Nanobody variants against P53 and DNA damage-regulated protein 1

The target was P53 and DNA damage-regulated protein 1 from Neoptera, possibly a single domain of it. The modelled site combined a helical surface with neighbouring strands and loops.

Target sequence: MEISQKSIEYLTAVEKQAEEILTDKNEIIGLDQRRNDTRMGLRHLQKEKPKGKVWMASGPVLIKLSADKAETILKKDQVNTDAEINKIRSDLKVKVNRLRDLEYQSPVPGLTLQPMSGAEMSAINQVLGGHS

Starting nanobody: EVQLVESGGGLVQPGGSLRLSCAASGFTISSYSMSWVRQAPGKGLEWIGRISSGGSTNYNPSLKSLVTISRDNSKNTLYLQMNSLRAEDTATYYCARMVFFGGYIAIFDEIWGQGTTVTVSS

Predicted structure:
Amino acid sequence: MEISQKSIEYLTAVEKQAEEILTDKNEIIGLDQRRNDTRMGLRHLQKEKPKGKVWMASGPVLIKLSADKAETILKKDQVNTDAEINKIRSDLKVKVNRLRDLEYQSPVPGLTLQPMSGAEMSAINQVLGGHS
Amino acid sequence: EVQLVESGGGLVQPGGSLRLSCAASGFTISSYSMSWVRQAPGKGLEWIGRISSGGSTNYNPSLKSLVTISRDNSKNTLYLQMNSLRAEDTATYYCARMVFFGGYIAIFDEIWGQGTTVTVSS
């Protein structure tokens, strides 16, 4: 059985959109972990109120900073991380809506995309490259 | 007064082993996360690893197979065991008290010792 070029292009677009959605969800998880870590570090500095300088590390590299400057950096990181999470969430809503719009453009009679689910991904994989 | 005094450095042949000590006073090391950090000549500080108040260890992945951090709470002393030393391990080694350790961010106390110098020469 041959799948038309139009059907292949349609299902490729669906797969691409679904992959972007999954990538964005994973990125939000990583950013949320960073945000939590930053919040705890900031809380610690505010509670302990160190009078001198501190050493702050991200990875294996250390930088010596006043406590005030370390606090400022962590606050800025918090703001930037929040903004990035919110941007990805907004973009994600658009990608989810685009995936649903692809449902109405299906060139294959009877093939209708469901709201984002594992079953929908399985059906895409089955049509494009395999069999059960 | 918080003090950290490193010792045990010296001249070592390549392939050799060395154990560094860090004697702490003015606080109890088992109440804090403690770290080893090194600085090679002309380079920045490099984190080696830490031991938590509960005794769990974490290491810089590039050094994990070469180093072991331990402590003796009765002597209030932190140790760094280094094996299979190479010329690139020539550095001043410091111990430091951590005031915060997370997965992405670590914060150290300002007070560090003078360090102990390890020279690996062939």

All structures and outcomes here were computed, with each variant judged on its predicted interface and none in an assay. Residues were numbered sequentially along each chain, not by an antibody scheme. Each variant was made from the current lead and compared with it. The first lead was the starting nanobody, which could not be placed confidently on the target.

1. E110→D, in the binder's CDR3 loop, was predicted to be neutral. It shortened the side chain while keeping the negative charge. Neither version had a reliable pose, so there were no contacts to compare, and E110 stayed.

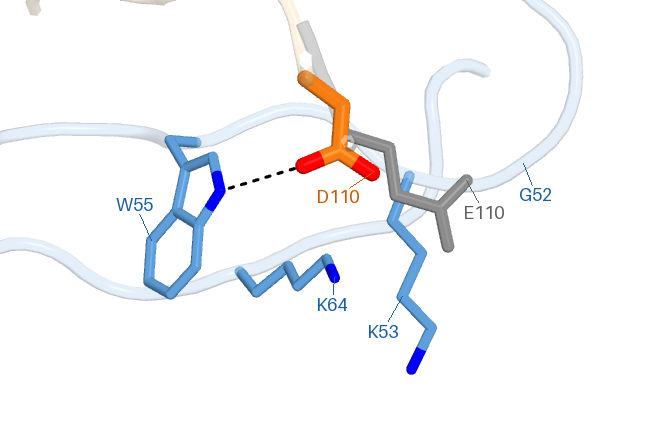
E110→D near target K53, W55 and K64, with the old side chain gray, the new one orange and target residues blue. In every panel, a dashed line is a polar contact in that particular model; the text follows the consensus of the predictions, so the two can differ.

2. V99→P, in CDR3, raised predicted affinity sharply, and the variant became the current lead. The nanobody now took a definite pose, with P99 against target H44. Proline restricts the backbone and may have favored a suitable loop shape in this sequence context.

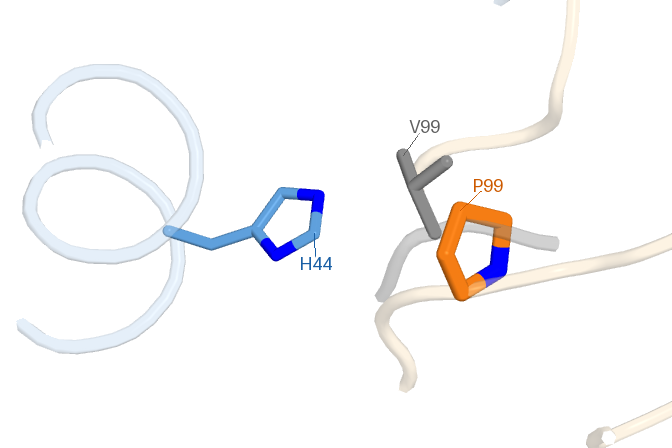
V99→P beside target H44.

3. With G102→A in CDR3, computed binding went down. The glycine had only grazed target D37, yet adding a methyl group left the pose uncertain. The loop may have needed glycine's small size or backbone freedom here.

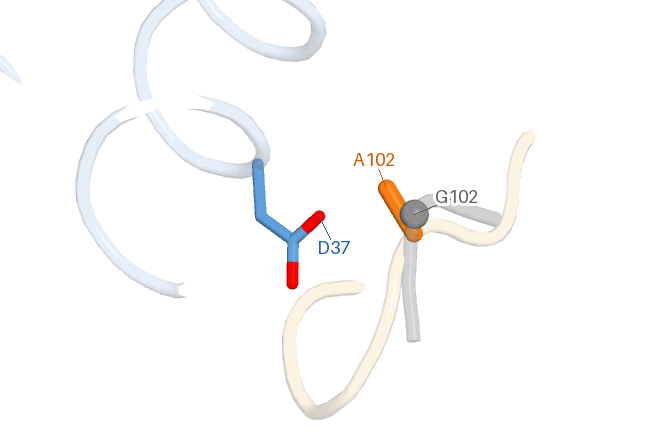
G102→A beside target D37.

4. Y104→D, in CDR3, was predicted to be strongly deleterious. The tyrosine had hydrogen-bonded to target R34 and lain against R34 and D37, with a backbone hydrogen bond to D37 as well. The variant had no dependable placement, plausibly because aspartate removed the ring and brought a negative charge near target D37.

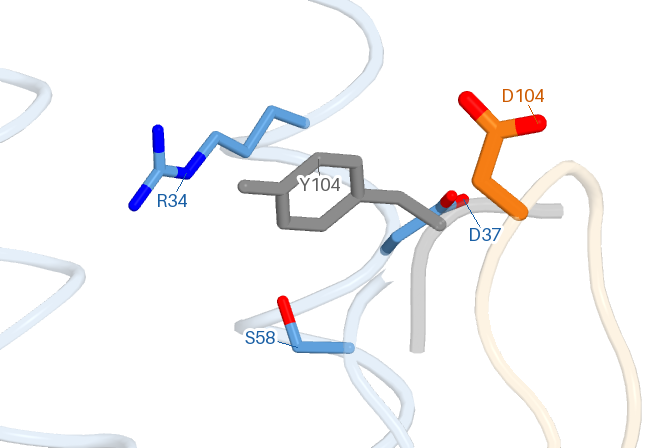
Y104→D laid onto the earlier pose, with target R34, D37 and S58.

5. The CDR3 mutation F100→K underperformed badly in silico. Phenylalanine had covered M40, G41 and H44 on the target helix, and with lysine the complex became uncertain. A flexible, charged chain was probably a poor substitute for a ring on this patch.

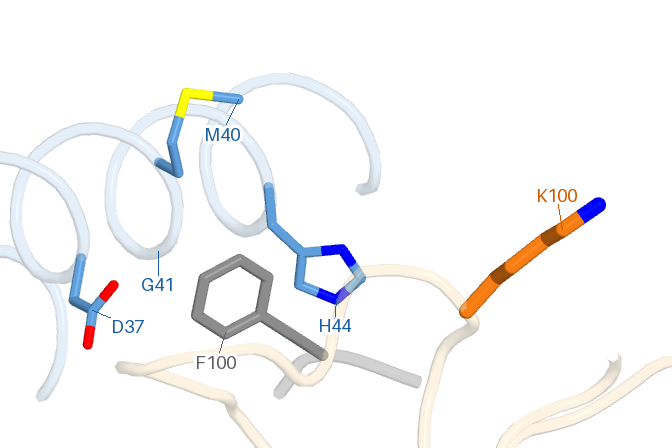
F100→K laid onto the earlier pose, with target D37, M40, G41 and H44.

6. Predicted affinity fell with I107→L in CDR3. Isoleucine had nestled against target G41, H44, L45 and V54; leucine kept H44 and L45 and reached M56, but lost G41 and V54. New contacts between binder framework W47 and target P60 did not compensate. Since the two side chains are similarly hydrophobic, their shape probably mattered.

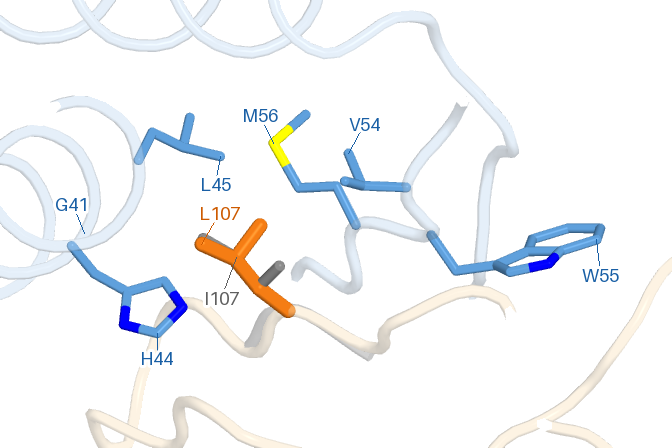
I107→L among target G41, H44, L45, V54 and M56.

7. Y104→G and F108→I, both in CDR3, together sent computed binding steeply down. In the lead, Y104 had engaged target R34 and D37, while F108 had rested on target W55 and L62 and paired its backbone with W55. Without the two rings no credible pose emerged, though the cost could not be divided between them.

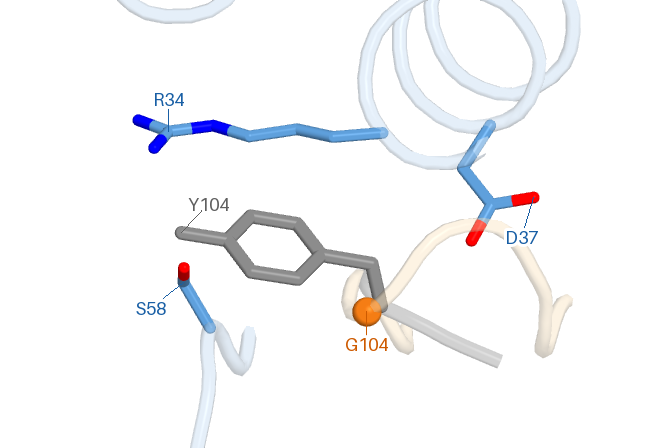
Y104→G laid onto the earlier pose, with target R34, D37 and S58.

8. The CDR3 pair F100→Y and G103→N underperformed by a wide margin in silico. F100 had sat on target M40, G41 and H44, and G103 had brushed target D37. The variant could not be positioned reliably, so its contacts offered no explanation and neither mutation could be singled out.

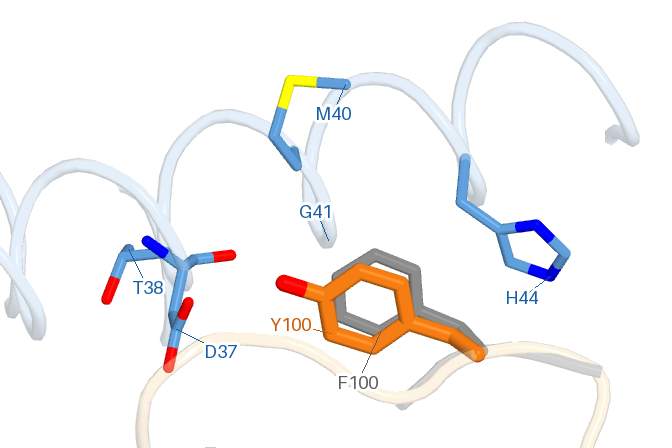
F100→Y laid onto the earlier pose, with target D37, M40, G41 and H44.

9. G103→R, in CDR3, was predicted to be deleterious. Where glycine had made little contact, arginine hydrogen-bonded to target Q33 and, through its backbone, to D37. Binder F100 also gained contact with D37. These additions did not explain the decline, which may have reflected lost flexibility in the loop.

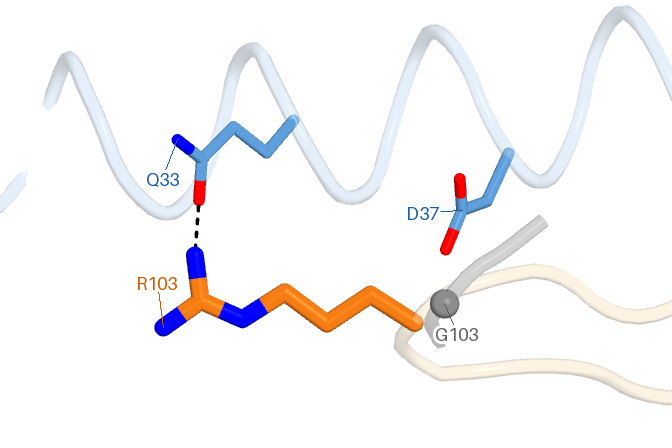
G103→R beside target Q33 and D37.

10. Computed binding went up with A106→M in CDR3, and this variant, retaining P99, became the current lead. Methionine kept the backbone pairing with target A57 and added packing against it, a plausible benefit of a longer nonpolar side chain. Binder Y104 also gained contacts with target S58 and G59, while binder E110 lost its packing against target K53.

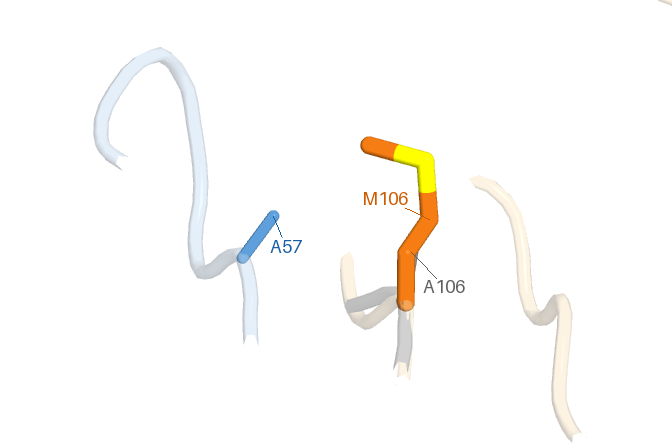
A106→M beside target A57.

11. Y104→D, repeated on the new lead, made predicted affinity fall steeply. The pose shifted, and aspartate kept only the backbone hydrogen bond with target G59, losing R34, D37 and S58. Binder F100 also came away from target M40 and H44. Gains elsewhere, including a salt bridge from binder R50 to target D37, did not offset this, suggesting that the tyrosine helped hold the loop against the helix.

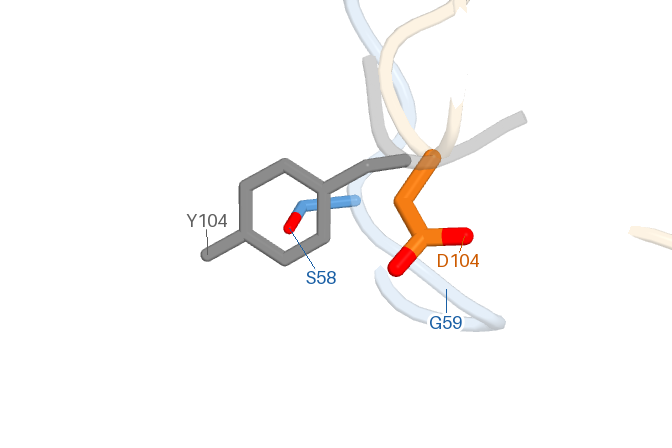
Y104→D near target S58 and G59, with the old binder laid onto the new pose.

12. F100→Y, this time alone, left computed binding about level, and the lead kept F100. Tyrosine preserved the packing on target M40, G41 and H44 and added hydrogen bonds to D37, which may only have repaid the cost of taking its hydroxyl out of water. This tolerance cast suspicion on G103→N in variant 8, although the lead had since changed.

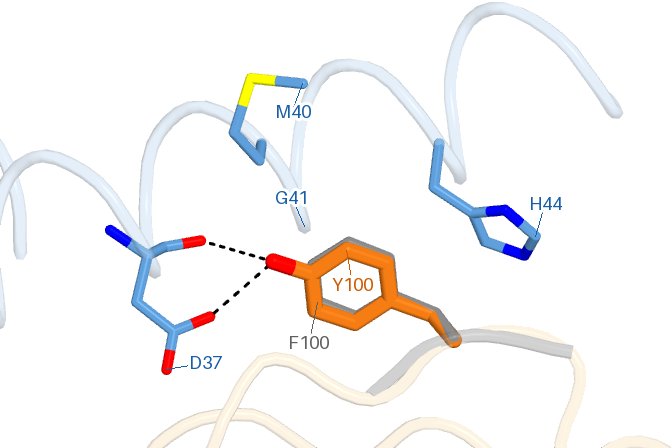
F100→Y with target D37, M40, G41 and H44.

13. F108→E was predicted to be highly deleterious. Phenylalanine had lain against target W55 and L62, whereas the glutamate variant had no trustworthy pose. A carboxylate was probably ill suited to that hydrophobic strand surface.

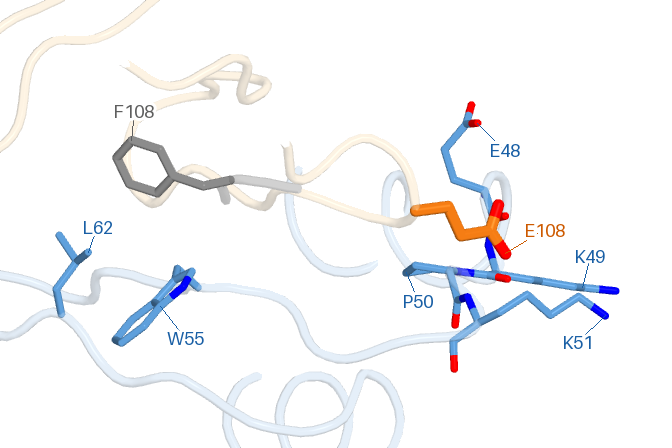
F108→E laid onto the earlier pose, with target residues including W55 and L62.

14. With F108→Q, predicted affinity fell far below the lead's. Again the pose was uncertain, even though glutamine is uncharged. Charge alone was therefore unlikely to explain variant 13, and the loss of a large nonpolar ring over target W55 and L62 fitted both results.

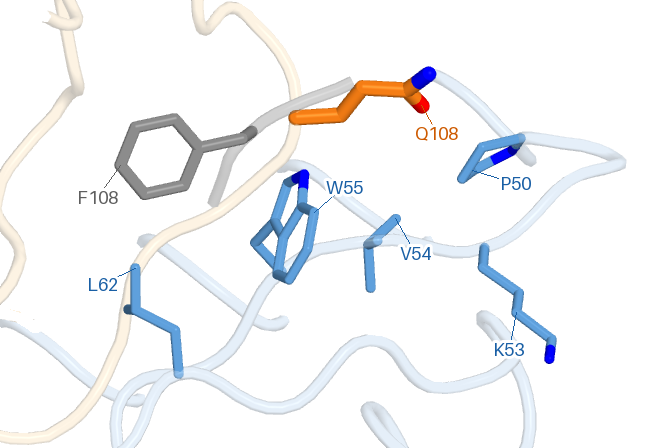
F108→Q with target P50, K53, V54, W55 and L62.

15. I107→Y greatly underperformed in silico. Isoleucine had fitted between the target's helix and strand, near G41 and V54, but no convincing complex formed with tyrosine. Together with the leucine result, this suggested a snug space that was sensitive to both bulk and branching.

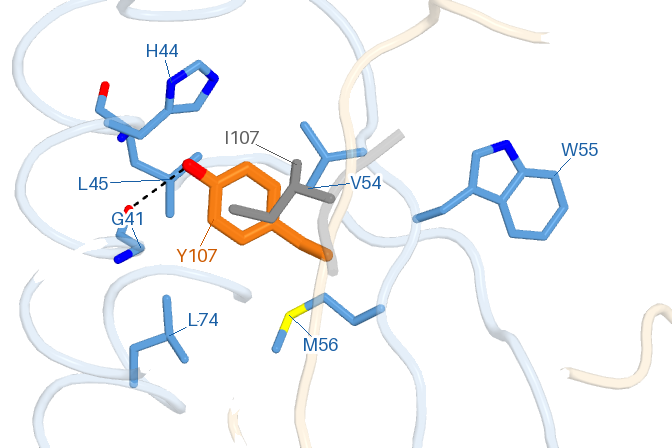
I107→Y among target G41, H44, L45, V54 and M56.

16. Combining Y104→I and D109→G in CDR3 brought computed binding down. I104 lay against target Q33, R34 and D37 and kept the backbone bond to D37, but lost the hydrogen bonds to R34, S58 and G59. Binder position 109 only skimmed target W55 before and after, and the framework gained contacts with target P60 and L62. Losing the tyrosine seemed the likelier cause, but neither mutation was tested alone.

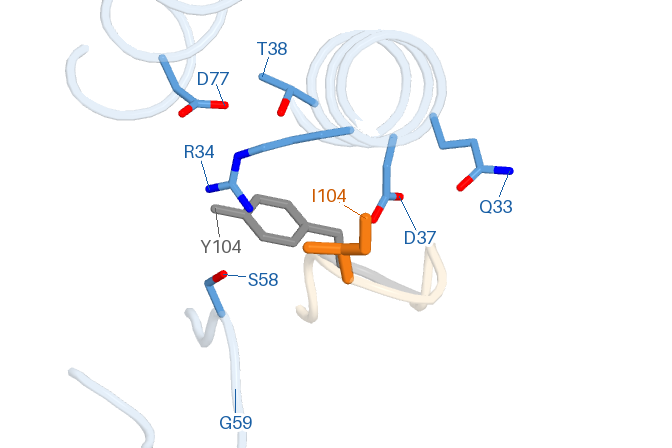
Y104→I with target Q33, R34, D37, S58 and G59.

17. P99→V and F100→H, in CDR3, together outperformed the current lead in silico, and both were kept. Proline had by then made only slight contact with target H44, whereas valine packed against target H44, L45 and E48. Histidine retained the ring's contacts with target M40, G41 and H44 and hydrogen-bonded to D37 and H44. Binder I107 gained target M56 and binder E110 gained target K53 and K64, while Y104 lost contacts with target S58 and G59. Neither mutation could take sole credit, but valine's return suggested that proline's earlier advantage depended on the surrounding sequence.

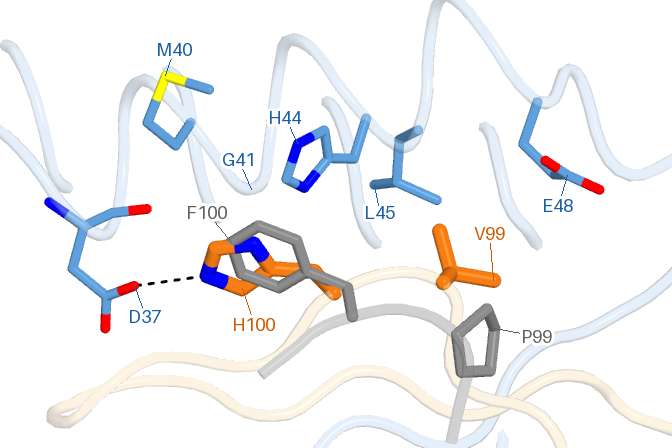
P99→V and F100→H with target D37, M40, G41, H44, L45 and E48.

Variant 17 was the best design overall. It differed from the start only by F100→H and A106→M, yet far outperformed it in silico, with a predicted interface of moderate confidence.

Final nanobody: EVQLVESGGGLVQPGGSLRLSCAASGFTISSYSMSWVRQAPGKGLEWIGRISSGGSTNYNPSLKSLVTISRDNSKNTLYLQMNSLRAEDTATYYCARMVHFGGYIMIFDEIWGQGTTVTVSS

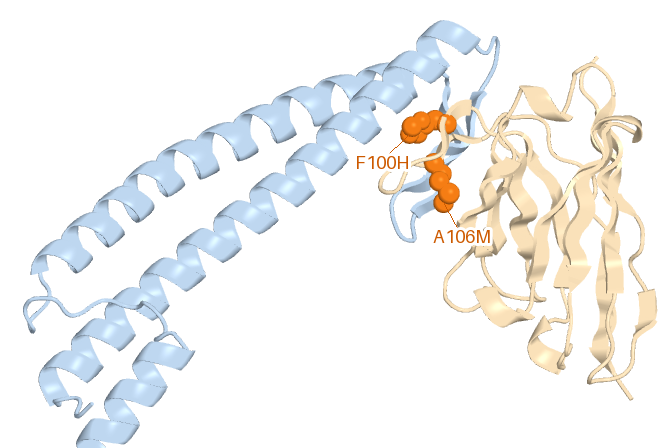
The whole final complex, with the target pale blue, the binder pale orange and side chains that differ from the start as orange spheres.

The predictions favored a CDR3 that spanned the target's helix and strand. On the helix, they favored a ring at binder position 100 over target M40, G41 and H44: phenylalanine, tyrosine or, alongside V99, histidine. They also favored tyrosine at 104 against target R34 and D37, and isoleucine at 107 between helix and strand. Along the strand, binder positions 106 and 108 paired their backbones with target A57 and W55, with methionine preferred to alanine at 106 and phenylalanine at 108 covering target W55 and L62. In the final model, binder I105 and framework L45 and W112 added hydrophobic packing, and E110 formed a salt bridge with target K64.

The predictions disfavored replacing the binder's glycines at 102 and 103, putting a charged side chain in place of the rings at 100, 104 or 108, using glutamine at 108, and changing the shape of 107. They tended to reward well-fitted packing, while extra hydrogen bonds alone were no guarantee of better computed binding.